Student: What surface does this nanobody cover on its target, a DJ-1/PfpI domain-containing protein from Ustilaginaceae?

The target is: MSEQNGKKLAVGIVLYDGVTQLDYIGPLTAFAPHFRTYLLHHTLDAVTTDIDAVMALPTATFDQVDQVDILMVPGAPNKHINRLLCDTRFLAQLRRLGSGAQYITSVCTGSLLLARAGLLDGFKATSHWSALEVLAAMGIETVKQRVVHDRNRITAGGVTAGIDFGLTLLEKLKGIDAAKLTQLMMEYDPAPPINAGSPEGAGEKLTAFARQSSKKDVDEGIRIVATPAPL

The starting nanobody is: QVQLVESGGGLVQAGGSLRLSCAASGFISNPNLMGWYRQAPGKQRELVAAIEVLGYAVYADFVEGRFTISRGNAKNTVYLQMNSLSVEDTAVYYCATTAITSRKVREFYWGQGTQVTVSS

Modelled complex:
């Protein structure tokens, strides 16, 4: 492991209205001692999240940042993703930042935004378990794993998988000792009190109920990507 | 080169049924998304139904349960079963598939279309 990379790498975390705050806060907690972090949006105005009581404050605009070393795109509930799948200005910024980055990464449904921007073509990837069909509809080879690592694309599953992703990337870039210390200080040693964190653990009935509640927005996402759109 | 060949169109009375078929051939060995689209005169081409490589199908709202998209035994064939047809379903129906080109750009490849005409 090389300790000679003394310069802090820059992480660009993309914010947008309706973002799932835990998708980016998890990996940010792992990253913060080790990397320079930008929270990026079109403006510096506060951004809404999936939690009414929580707003996110961008630290830079897209136009203020020419290049990042790591692009990280968090997800959101599918209705907000669907809006962004149609947002050519937003997608152009993802494509720009991704083309200059060493690593192109996502958490949850953020991989749908990377795929729409053309940044996952030819790569294996994952998403939130409920949105894998949308990713597949864009021609991406989907893998049901918590963190999928394919060359310089790293995509994580839903929400808390972002913590696993953050520690995995930290190990890769700063070595195992930095990753172990960070994991220890986060006390990241989960002991879930119930076993429903995946479709297998939750069982067929609960999984079907959850799919039904999101079905309308998932189907709309597939209809969007099935329709030609200019980029 | 991708080639798409549609068949099964024609004239049908309102309330009737048609089955459209489409076969894709050429350089795409495993189409990730295949779909049916339609265009009535003076209207934009619109999605009717699509099916992705994992077998998940989606439909436009106007289908209202009347049509079913399916894949054939070969991955490169798609069908559209159209029931309870009405005059509003009159259009040219196109089969399409998507591919990632050597330039890593997602493109839609279209068939020539097949006319469906529903008489009252």
């Amino acid at each position: 492991m090389s300790e000679q990379n003394g310069k802090k790498l820059a992480v660009g975390i993309v914010l947008y209205d309706g973002v799932t705050q835990l998708d980016y806060i998890g990996p940010l907690t792992a990253f913060a001692p080790h990397f320079r972090t930008y929270l990026l949006h079109h403006t510096l105005d506060a951004v809404t999240t999936d939690i009414d009581a929580v707003m996110a404050l961008p630290t830079a605009t897209f136009d203020q940042v020419d290049q990042v070393d790591i692009l990280m795109v968090p997800g959101a509930p599918n209705k907000h993703i669907n809006r962004l799948l149609c947002d050519t200005r937003f997608l152009a910024q993802l494509r720009r930042l991704g083309s200059g980055a060493q690593y192109i990464t996502s958490v949850c449904t953020g991989s749908l935004l990377l795929a729409r921007a053309g940044l996952l073509d030819g790569f294996k990837a994952t998403s939130h378990w409920s949105a894998l069909e949308v990713l597949a509809a864009m021609g991406i080879e989907t893998v049901k794993q918590r963190v999928v690592h394919d060359r310089n694309r790293i995509t994580a599953g839903g929400v808390t998988a972002g913590i696993d992703f953050g520690l995995t990337l930290l190990e890769k870039l700063k070595g195992i000792d930095a990753a172990k210390l960070t994991q220890l200080m986060m006390e990241y040693d989960p002991a879930p009190p119930i076993n429903a964190g995946s479709p297998e653990g939750a069982g067929e009935k609960l999984t079907a109920f959850a799919r039904q509640s999101s079905k309308k927005d998932v189907d709309e996402g597939i209809r969007i990507v099935a329709t030609p759109a200019p980029l | 080169q991708v080639q798409l060949v549609e068949s099964g169109g024609g004239l049908v009375q309102a309330g009737g049924s048609l089955r459209l078929s489409c076969a894709a051939s050429g350089f795409i060995s495993n189409p990730n998304l295949m779909g049916w689209y339609r265009q009535a005169p003076g209207k934009q081409r619109e999605l009717v139904a699509a099916i992705e490589v994992l077998g998940y199908a989606v439909y436009a709202d106007f289908v209202e349960g009347r049509f079913t998209i399916s894949r054939g035994n070969a991955k490169n064939t798609v069908y559209l079963q159209m029931n309870s047809l009405s005059v509003e379903d009159t259009a040219v129906y196109y089969c399409a598939t998507t591919a990632i080109t050597s330039r890593k750009v997602r493109e839609f490849y279209w068939g020539q279309g097949t006319q469906v005409t529903v008489s009252s």

Tutor: It covers two helical stretches of the target, around A137 and from D219 to A226, plus loop residues such as D121 and P228. All the structures and binding outcomes here are computed predictions, not measurements.

Student: The first step changes the binder's L to I at position 33, E to D at 52 and K to N at 104. L33 rests on target A226, E52 on A137, and K104 grazes D121. What happens?

Tutor: Together they are predicted to be harmful. No reliable bound arrangement emerges, so the contacts cannot say which change matters.

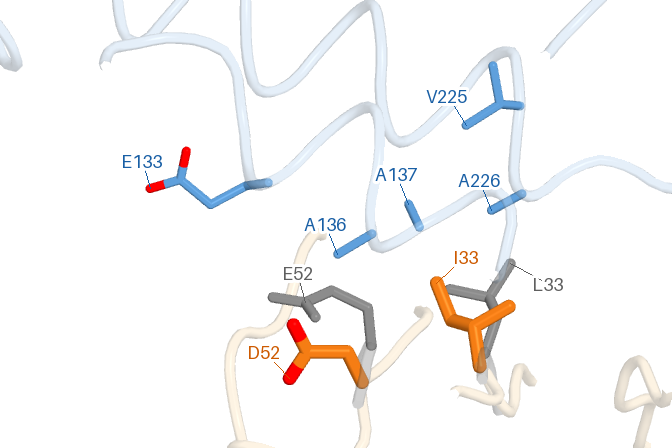
L to I at 33 and E to D at 52 near target A137 and A226, with old side chains gray, new ones orange and target residues blue. These views use one predicted model apiece and draw its polar contacts as dashes; the text goes by what most predictions agree on, which may be fewer bonds.

Student: What about I to T at position 28, in CDR1? The isoleucine makes no lasting contact.

Tutor: That is predicted to be neutral. Threonine also stays off the target, although binder L33 picks up target A137. The starting design remains the best so far.

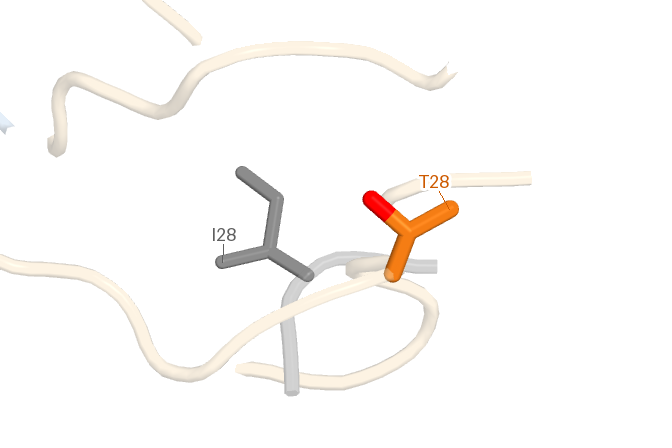
I to T at position 28, with no target residue near enough to draw.

Student: And N to Y at position 32? The asparagine hydrogen-bonds to the backbone of target A137 and touches G139.

Tutor: Predicted affinity rises, and the change is kept. Tyrosine lies across target A137, M138 and G139, so its broad ring may more than repay the lost hydrogen bond. Elsewhere, binder Y37 and I100 gain contacts, while F108 loses target A226 and T227.

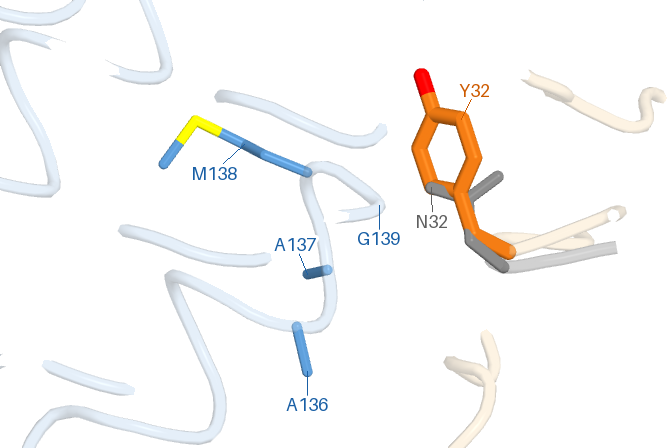
N to Y at position 32, beside target A137, M138 and G139.

Student: Next is V to D at position 58, in CDR2, where valine sits against target D219, I222 and R223.

Tutor: This is predicted to destabilize the complex greatly, and the binder has no dependable placement. A carboxylate would probably be poorly accommodated against nonpolar I222 and repelled by D219.

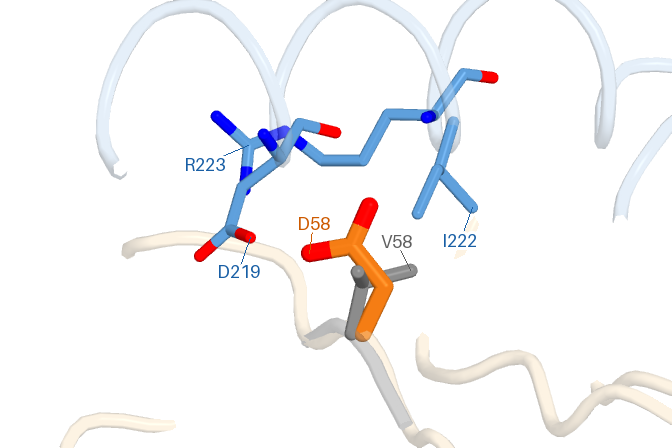
V to D at position 58, with target D219, I222 and R223.

Student: How does Y to V at position 32 fare, given that the ring covers target A137 through G139?

Tutor: It is predicted to be deleterious. Valine keeps A137 and G139 but misses M138, presumably because it is shorter.

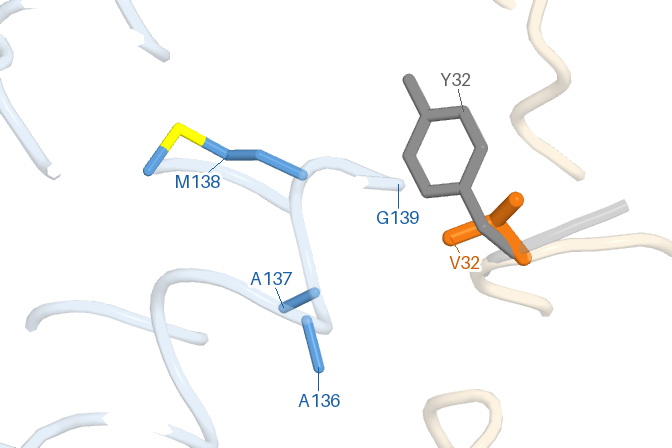
Y to V at position 32, near target A136 through G139.

Student: In CDR3, binder F108 now touches only target P228. What does F to W at position 108 do?

Tutor: It is predicted to be beneficial, and joins the best design so far. Tryptophan reaches target A226 as well as P228, suggesting that a larger ring covers this nonpolar patch better.

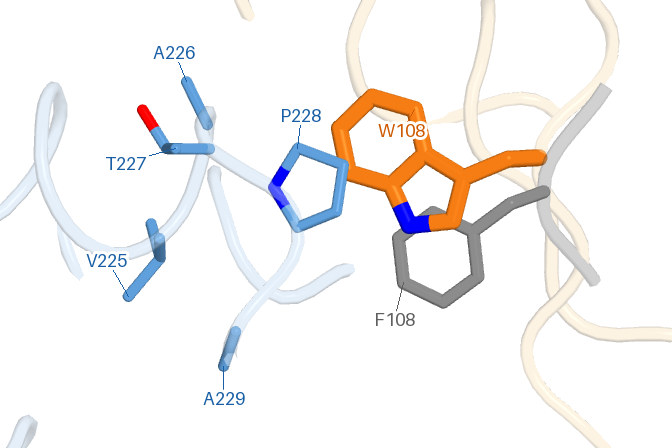
F to W at position 108, with target A226, T227 and P228.

Student: Then R to L at position 106? Arginine forms a salt bridge with target D121 and a hydrogen bond to the M138 backbone.

Tutor: Predicted affinity falls sharply, with no trustworthy bound structure. A leucine side chain can supply neither interaction, which is the likely cause.

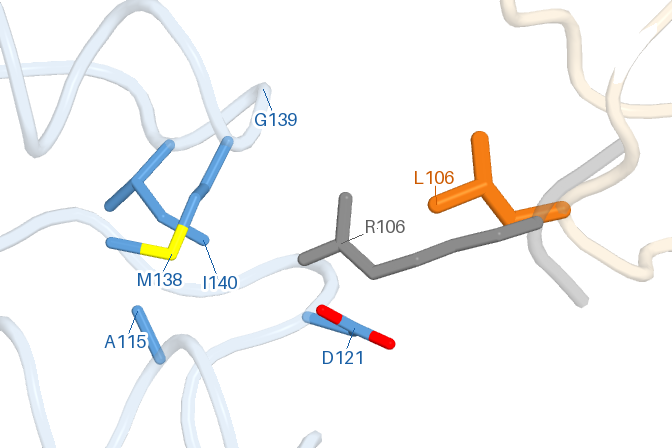
R to L at position 106, near target D121 and M138.

Student: Consider Y to K at position 56 with R to N at 106. Y56 touches target E133, D219 and I222 and hydrogen-bonds to D219, while R106 holds D121 and M138.

Tutor: The pair is predicted to be very harmful, and the binder's position becomes uncertain. Lysine might seem suited to those acidic neighbours, but it gives up the ring, and asparagine lacks arginine's charge and reach. Either or both could be responsible.

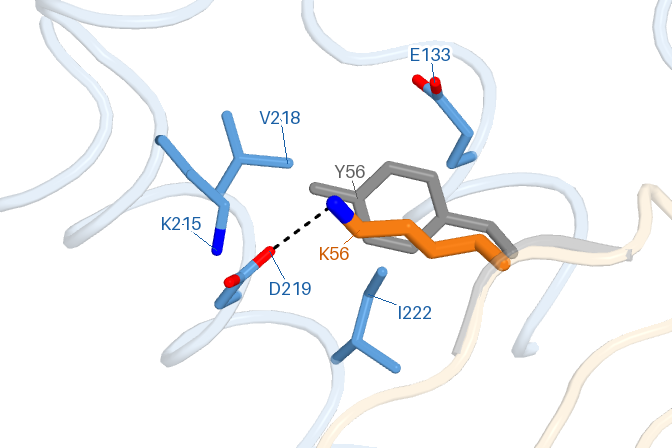
Y to K at position 56, with target E133, D219 and I222.

Student: What about E to N at position 52 with S to P at 102? E52 leans on target A137, and S102 has no consistent partner.

Tutor: This step is predicted to stabilize the complex, so both changes carry forward. N52 hydrogen-bonds to the backbone of target E133 and touches A136 and A137, while P102 stays off the target. A neutral amide may suit the vicinity of acidic E133, and proline may stiffen CDR3, but their effects cannot be separated.

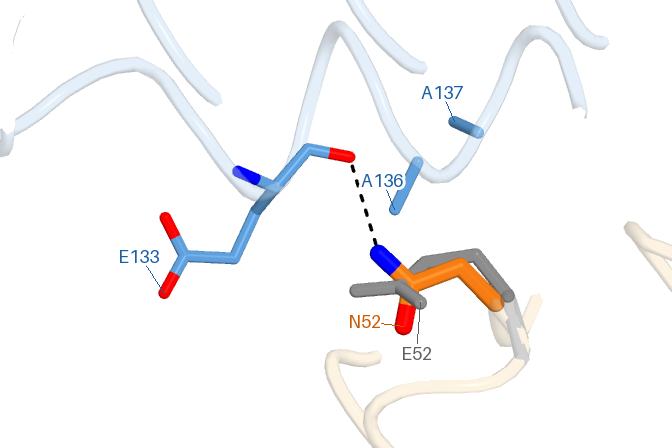
E to N at position 52, beside target E133, A136 and A137.

Student: Binder K104 now lies near target R151, another positive charge. What follows from K to G at position 104?

Tutor: A large fall in predicted affinity. Glycine only brushes target D121, binder Y32 loses A137 and M138, and I100 loses G139. Removing the like charge does not explain this; perhaps glycine loosens the loop and disturbs its neighbours.

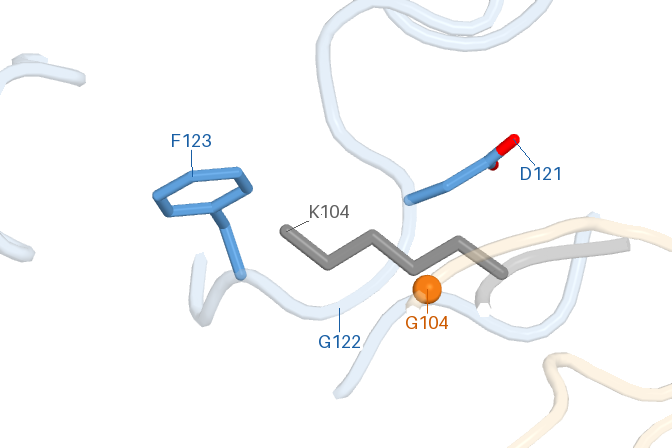
K to G at position 104, near target D121, G122 and F123.

Student: And Y to N at position 32, putting the original residue where the ring meets target A137, M138 and G139?

Tutor: That is predicted to be harmful. Asparagine retains only G139, although binder I100 regains target D121. In this setting, the ring's wider coverage seems useful.

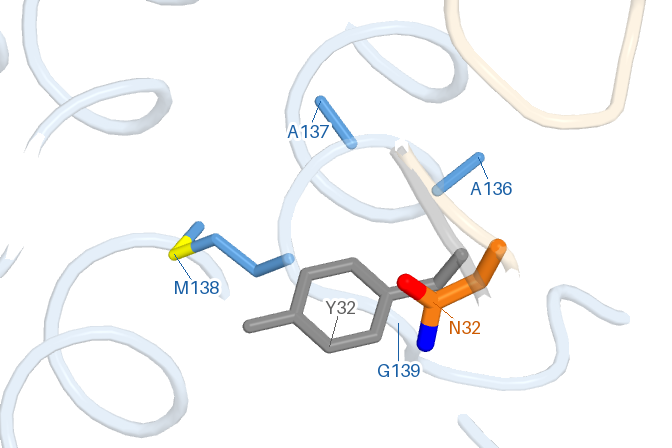
Y to N at position 32, with target A136 through G139.

Student: Suppose Y to N at position 32 comes with V to I at 53 and V to A at 58. Y32 covers that same patch, V53 skims target A136, and V58 meets D219, I222 and R223.

Tutor: The combination is predicted to be strongly deleterious. N32 touches only G139, I53 has no stable contact, and A58 loses R223. Thinner packing at 58 may add to the cost, but this step does not isolate it.

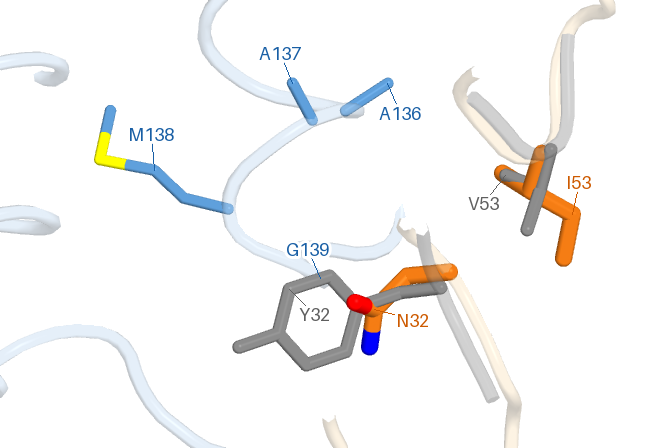
Y to N at 32 and V to I at 53, near target A136 through G139.

Student: Now take Y to H at position 56, K to M at 104 and W to T at 108. Y56 engages target E133, D219 and I222, K104 is near R151, and W108 spans A226 through P228.

Tutor: Predicted affinity falls steeply, and no convincing complex is modelled. Shrinking two aromatic side chains plausibly removes important packing, though the change at 104 may contribute.

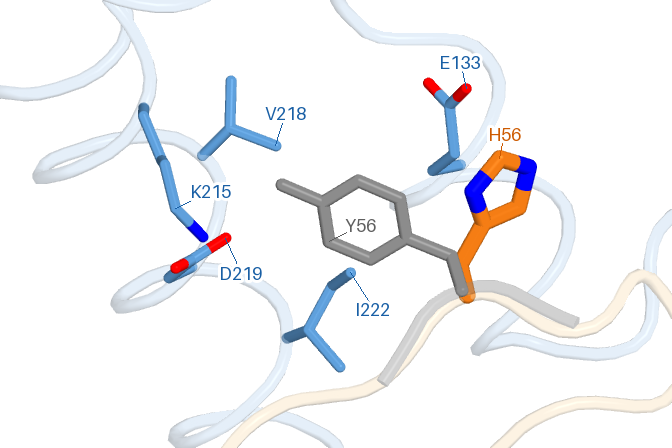
Y to H at position 56, with target E133, K215, D219 and I222.

Student: What of I to T at position 28, Y to N at 32 and V to I at 53? I28 is off the target, Y32 covers A137 through G139, and V53 just reaches A136.

Tutor: Together they are predicted to be helpful, and all are kept. N32 now touches target A136, while T28 and I53 make no lasting contact. Binder L33 gains target I222, and I100 and R106 settle against D121, but N52 loses its contacts. The loops may have shifted, though the contacts do not clearly explain the gain. Alone, the change at 28 is predicted to be neutral and that at 32 harmful, so context appears to matter.

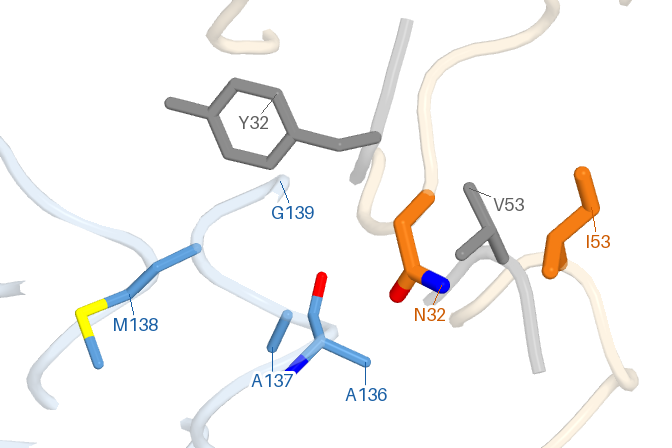
Y to N at 32 and V to I at 53, beside target A136, A137, M138 and G139.

Student: Which design is best overall?

Tutor: That last one, with predicted affinity far above the start and a confidently modelled interface. It differs from the start by T28, N52, I53, P102 and W108.

Its sequence is: QVQLVESGGGLVQAGGSLRLSCAASGFTSNPNLMGWYRQAPGKQRELVAAINILGYAVYADFVEGRFTISRGNAKNTVYLQMNSLSVEDTAVYYCATTAITPRKVREWYWGQGTQVTVSS

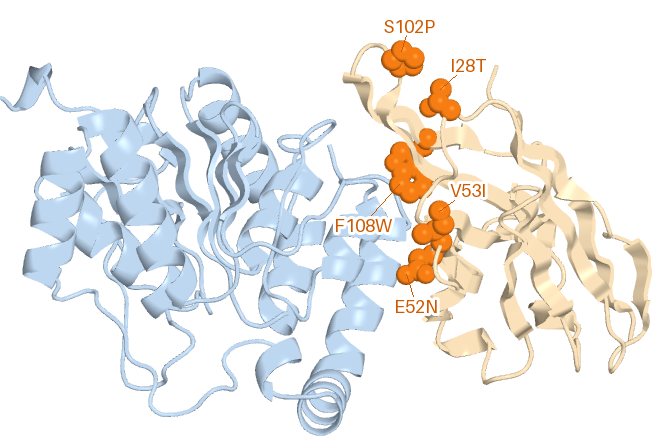
The whole final complex, with the target pale blue, the binder pale orange and side chains that differ from the start as orange spheres.

Student: So what does this target want from a binder?

Tutor: The predictions favor arginine at binder position 106 to hold target D121 and the M138 backbone, nonpolar valine at 58 against I222 and its neighbours, and a large aromatic at 108 over A226 through P228. They also retain binder Y56, hydrogen-bonded to target K215 and D219, and L33, Y37, L47 and Y59 along the same helix, though none of these is changed alone. Position 32 depends on its surroundings, and N52 and P102 are supported only as a pair. The predictions argue against an acid at 58, glycine at 104 and giving up the arginine at 106.